The binder, a nanobody, covers a patch of the nucleoside diphosphate kinase regulator from Alphaproteobacteria where short helices, loops and strands meet, and where charged side chains flank exposed hydrophobic ones. All structures and binding outcomes here are predictions from modeled complexes, not measurements.

Target: MSEKGRVRKMKEYSKKPRKPSIVIGKTDQERLNNLALVAAERFPEISDGLLLELERARVVADVSVPRNVVRMGSTVEYETDTGDARRVTLVFPRDADISEGKISILTPIGTALLGLAAGQAMNWAARDGRQHKLTVLTVS

Starting binder: EVKLVESGGGLVQPGGSLRLSCAASGSSFIMDLMGWYRQTPGKQRDLVADITKDGKAAYGDSVKGRFTISRDNTKNTVYLQMNSLKPEDTAVYYCYGAIEGYNAYWGQGTQVTVSS

Numbering runs sequentially along each chain, not by an antibody scheme. Each design edits the incumbent, the best binder so far.

## Design 1

In I30F + A57V + N103D, CDR1 Ile30 has a backbone hydrogen bond to target Arg127, and CDR2 Ala57 grazes target Arg42. CDR3 Asn103 packs against the target's Ile98, Ile103 and Thr107 and hydrogen-bonds to its Ser104 backbone. Predicted engagement falls far below the incumbent's. No reliable pose emerges; a carboxylate among isoleucines may be costly, but the edits cannot be separated.

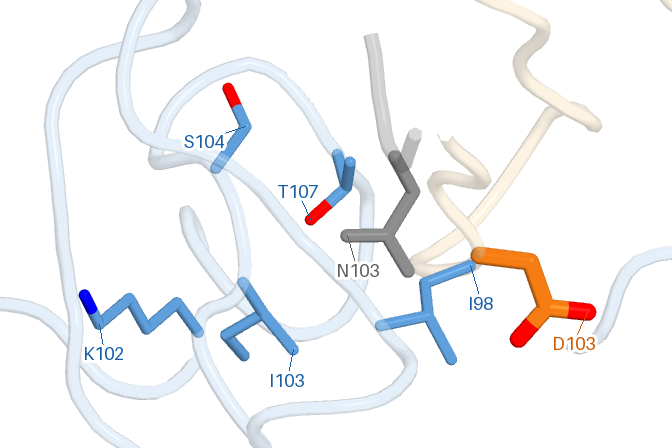
N103D overlaid on the incumbent's pose near target Ile98, Ile103 and Thr107, with the old side chain gray, the new orange and target residues blue. Each close-up shows one of several predicted models, with close polar atoms joined by dashes; the text goes by what most predictions agree on, which may be fewer bonds.

## Design 2

Next comes I30T + D50S + G101N. Besides Ile30, this changes CDR2 Asp50, which salt-bridges target Arg42, and CDR3 Gly101, which brushes target Phe43 and Ile46. It badly hurts predicted binding. The model finds no convincing placement, possibly because serine cannot replace the charge pair.

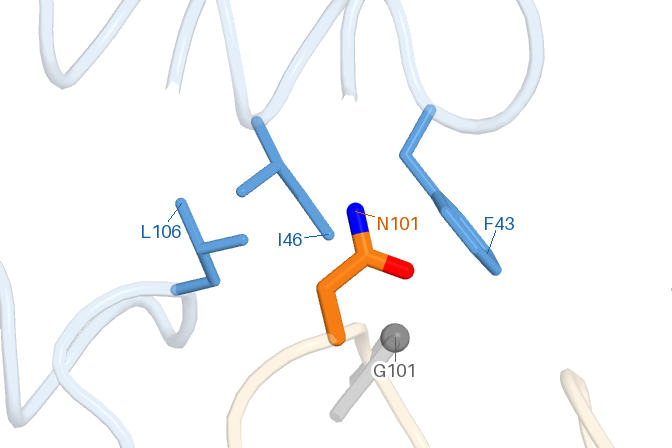
G101N overlaid near target Phe43, Ile46 and Leu106.

## Design 3

K56R + Y102V alters CDR2 Lys56, with its backbone hydrogen bond to target Arg42, and CDR3 Tyr102, packed against target Phe43, Pro93 and Leu106. With these installed, the binder is predicted to be far inferior. Its position becomes uncertain; valine may be too short to span that hydrophobic surface.

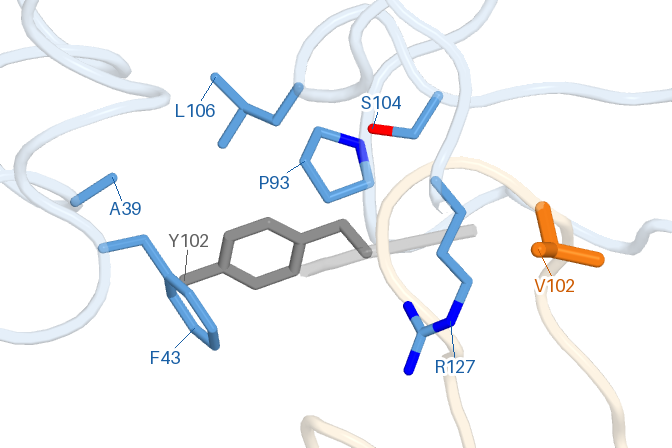
Y102V overlaid near target Phe43, Pro93 and Leu106.

## Design 4

I30L + Y102W + A104H revisits Ile30 and Tyr102 and adds CDR3 Ala104, which rests on target Ala96 and pairs backbones with target Ile98. Modeled engagement is sharply reduced. There is no dependable pose, and the larger CDR3 side chains may crowd a close fit.

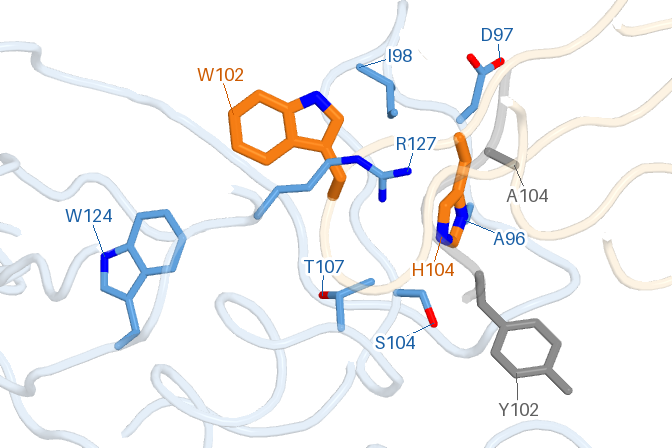
Y102W + A104H overlaid near target Ala96, Ile98 and Thr107.

## Design 5

Consider A58N alone, at a CDR2 alanine that only skims target Arg42. It costs a great deal of predicted binding. The model no longer settles on a pose, which so marginal a contact does not explain.

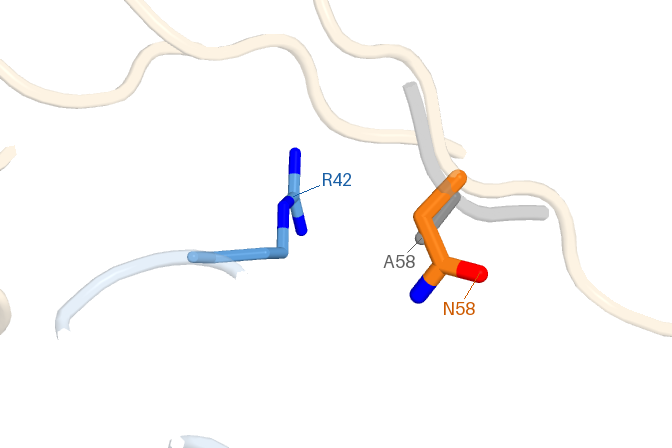
A58N beside target Arg42.

## Design 6

F29E + A58N + G101Y combines that edit with changes at CDR1 Phe29, which packs on target Arg127, and at the lightly touching Gly101. The result is a better predicted binder and becomes the incumbent.

Tyr101 lies against the target's Phe43, Glu45, Ile46, Pro108 and Arg127, hydrogen-bonding to Glu45 and Arg127. Glu29 makes no consistent contact, Asn58 still only skims Arg42, and binder Glu100 leaves Pro108. Tyrosine is the likeliest contributor, its ring covering hydrophobic surface and its hydroxyl suiting the charged rim, though it is not isolated here.

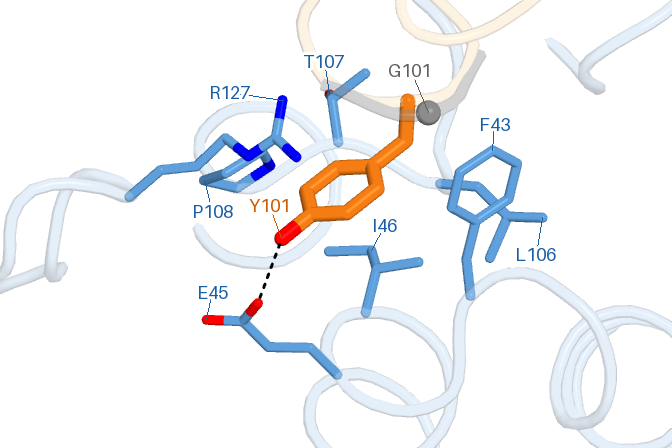
G101Y among target Phe43, Glu45, Ile46, Pro108 and Arg127.

## Design 7

In T52I + I99L, CDR2 Thr52 packs on target Arg42, while CDR3 Ile99 by now has no stable contact. Computed engagement improves, and both edits carry forward. Ile52 reaches target Phe43 as well as Arg42, Leu99 stays uninvolved, and binder Asn103 loosens from target Ile98. Replacing a hydroxyl with hydrocarbon beside an aromatic ring plausibly accounts for the gain.

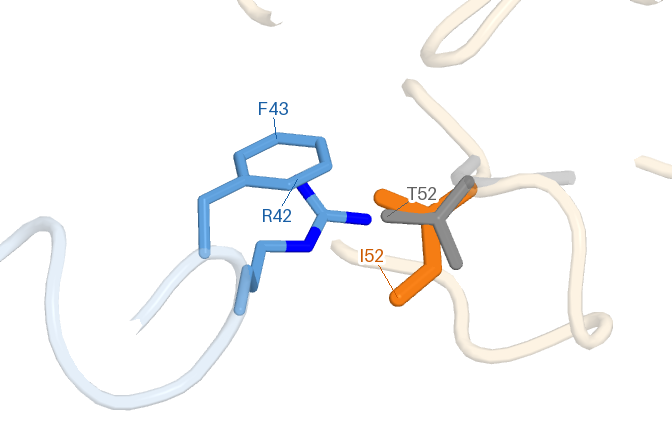
T52I beside target Arg42 and Phe43.

## Design 8

Now take D32P + D50V + A104E. CDR1 Asp32 packs on target Phe43 and salt-bridges target Arg127, Asp50 pairs with target Arg42, and Ala104 sits on target Ala96. Predicted binding suffers heavily. The binder docks differently: Pro32 meets target Val38, Val50 grazes target Asn34 and Leu37, and Glu104 pairs with target Arg31. Losing both aspartates probably helps release the original pose.

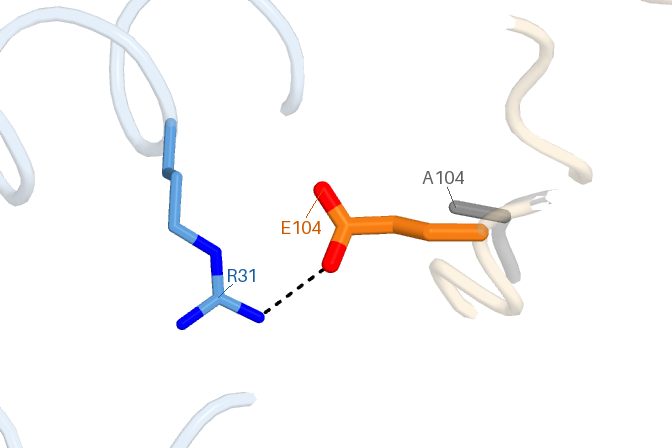
A104E near target Arg31, with the old binder laid onto the new pose.

## Design 9

L33I + N58A + Y101G changes CDR1 Leu33, now only brushing target Arg42 and Phe43, and reverts the peripheral Asn58 and the extensively packed Tyr101. The binder is expected to be much weaker. Ile33, Ala58 and Gly101 all touch only lightly; binder Asp32 leaves target Phe43, although Asn103 regains target Ile98. The missing tyrosine ring is the probable cause.

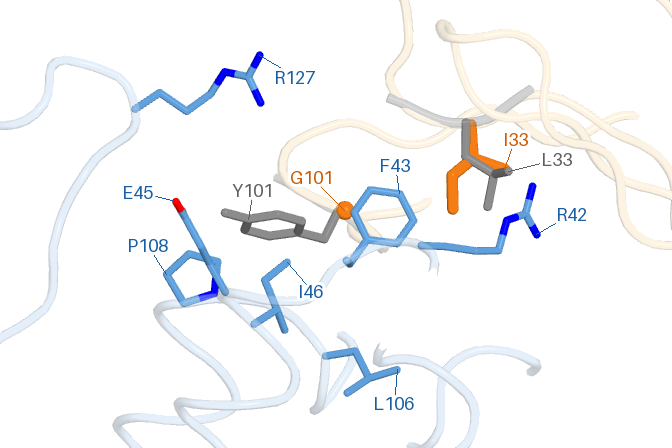
Y101G + L33I near target Phe43, Ile46 and Arg127.

## Design 10

For E29D + N103Y, Glu29 has no lasting contact and Asn103 lightly touches target Ile98, Ile103 and Thr107. Predicted engagement drops steeply. No trustworthy pose remains, perhaps because a ring cannot fit where asparagine does.

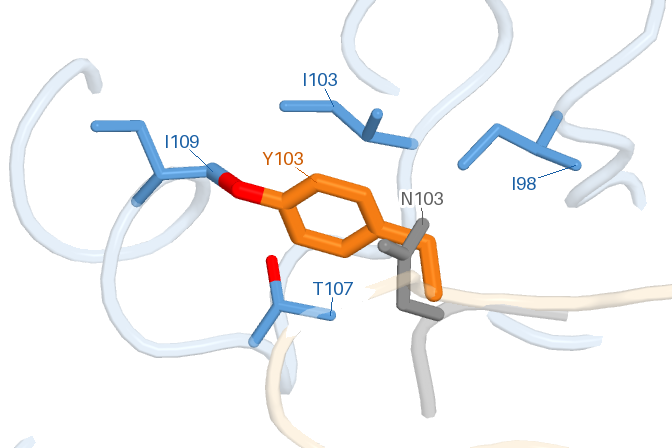
N103Y near target Ile98, Ile103 and Thr107.

## Design 11

Here is L33I by itself, replacing the leucine that brushes target Arg42 and Phe43. It helps predicted binding and gives a new incumbent. Ile33 packs properly on Phe43, so branching nearer the backbone seems to suit this spot, at least with Tyr101 present. This also points to the reversions as the trouble in design 9.

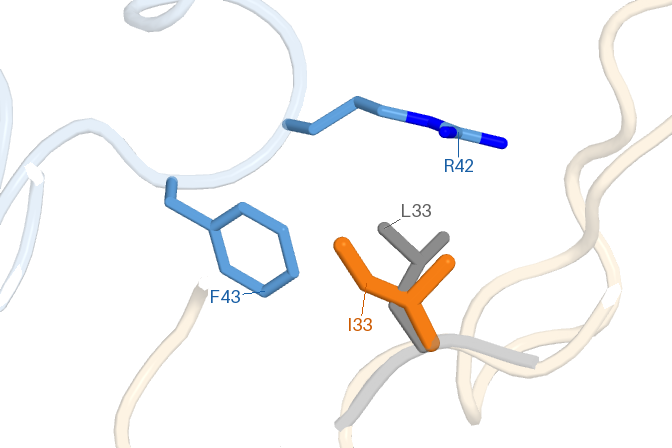
L33I beside target Arg42 and Phe43.

## Design 12

D32G + Y102S + A104L replaces the partner of target Arg127, the ring on target Phe43, Pro93 and Leu106, and the alanine on target Ala96. The modeled binder proves far poorer. It has no well-defined pose, and the lost charge, lost ring or added bulk could each be responsible.

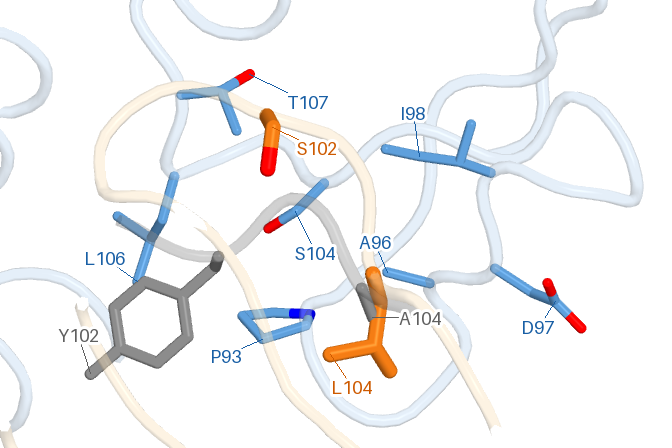
Y102S + A104L overlaid near target Pro93, Ala96 and Leu106.

## Design 13

D32N + A104G makes subtler changes to the residues facing target Arg127 and Ala96. Computed engagement is greatly reduced, with no secure placement. Asparagine keeps the shape but not the charge, while glycine removes a methyl and may loosen the backbone paired with target Ile98.

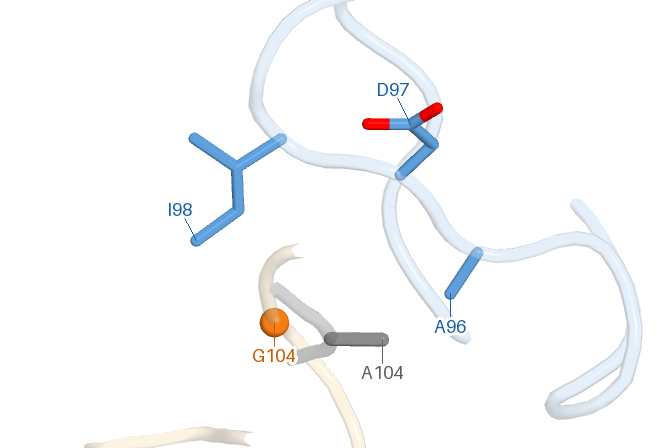
A104G near target Ala96, Asp97 and Ile98.

## Design 14

Take Y101Q, at the tyrosine that packs on target Phe43, Ile46, Pro108 and Arg127 and hydrogen-bonds to the last. It severely harms predicted binding, and the pose becomes unreliable. Glutamine can hydrogen-bond but lacks a broad flat face, suggesting that the ring matters.

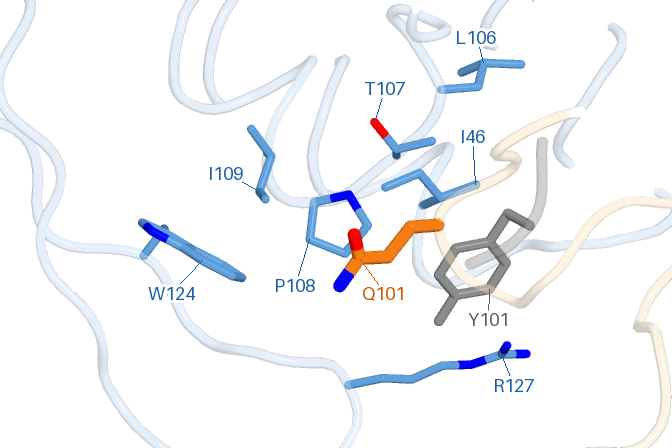
Y101Q overlaid near target Ile46, Pro108 and Arg127.

## Design 15

I52W + Y105M changes Ile52, on target Arg42 and Phe43, and CDR3 Tyr105, on target Ile98. This makes a much worse predicted binder, with no clear docking. Tryptophan may be too large, or methionine a poor substitute for the ring.

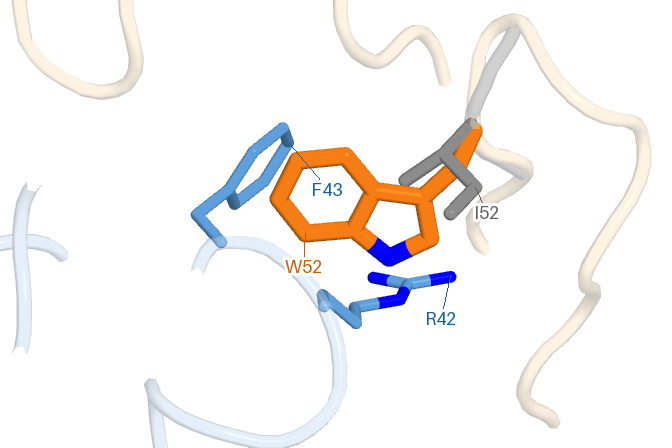
I52W overlaid near target Arg42 and Phe43.

## Design 16

D50A changes only the aspartate paired with target Arg42. Predicted engagement is far below the incumbent's, and no firm pose survives. This is the cleanest evidence that the salt bridge anchors the binder, and it fits the serine and valine designs.

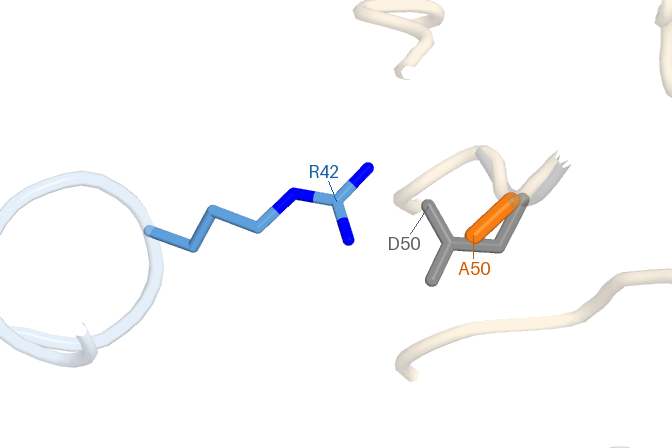
D50A overlaid near target Arg42.

## Design 17

Consider D32N + D50N + N103L, covering the partners of target Arg127 and Arg42 and the asparagine packed on target Ile98 and Thr107. Expected binding is hurt badly. The model cannot place the binder reliably; neutral amides presumably cannot stand in for carboxylates, and the leucine's effect remains unknown.

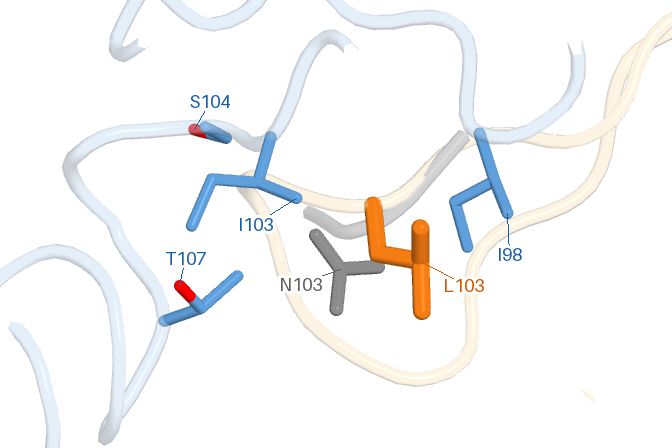
N103L overlaid near target Ile98, Ile103 and Thr107.

## Design 18

I33L + I52L + Y101M alters Ile33, Ile52 and Tyr101, which all pack on target Phe43. With these installed, the binder is predicted to be far weaker, and its pose is unresolved. All the replacements are hydrophobic, so shape, and perhaps the tyrosine's hydrogen bond, appears to count too.

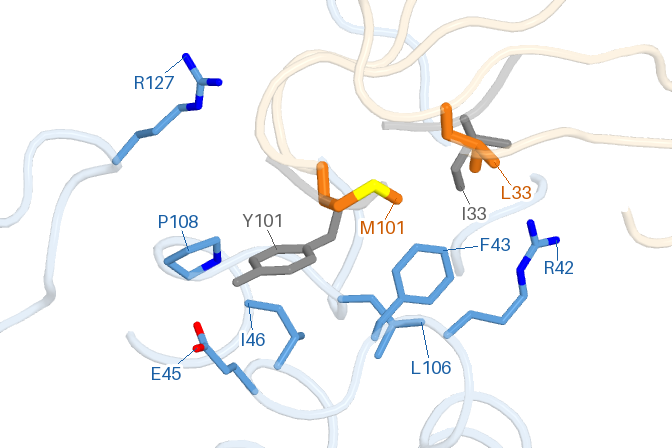
Y101M + I33L near target Phe43, Ile46 and Arg127.

## What the target wants

The best binder is design 11, carrying F29E + L33I + T52I + A58N + G101Y + I99L. It is predicted to bind far better than the start, with a confidently modeled interface.

Final binder: EVKLVESGGGLVQPGGSLRLSCAASGSSEIMDIMGWYRQTPGKQRDLVADIIKDGKANYGDSVKGRFTISRDNTKNTVYLQMNSLKPEDTAVYYCYGALEYYNAYWGQGTQVTVSS

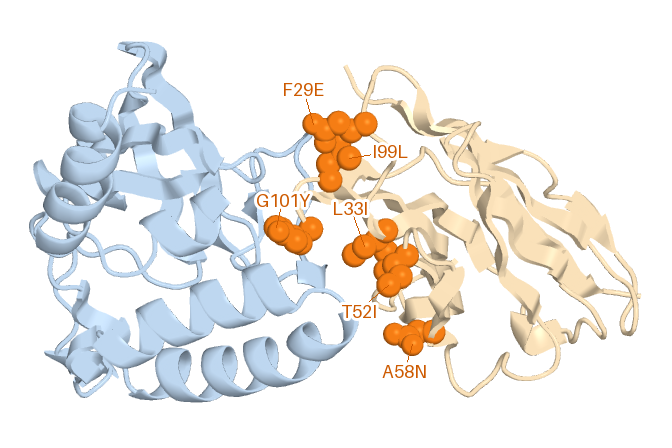
The final complex, with target pale blue, binder pale orange and side chains that differ from the start as orange spheres.

The predictions favor surrounding target Phe43 with well-fitted hydrophobic side chains: isoleucines at binder positions 33 and 52, and tyrosines at 101 and 102. They also favor carboxylates opposite the arginines, binder Asp50 for target Arg42 and binder Asp32 for target Arg127. Single edits support Ile33, Asp50 and Tyr101; the case for the others rests on combined edits.

Along the target's Ala96 to Ile98 loop, the models favor keeping binder Asn103, a small Ala104 with its backbone pairing, and the packing of Tyr105 and Trp106. At the edges, binder Lys56 pairs with target Glu41, and framework Gln44 and Arg45 hydrogen-bond to target Arg94. Binder Lys53 remains near the like-charged target Arg127, an untested liability.

The predictions argue against neutralizing either aspartate, replacing the interface tyrosines, or adding bulk at binder positions 103 and 104 or beyond isoleucine at 52, though the evidence on bulk comes only from combined edits.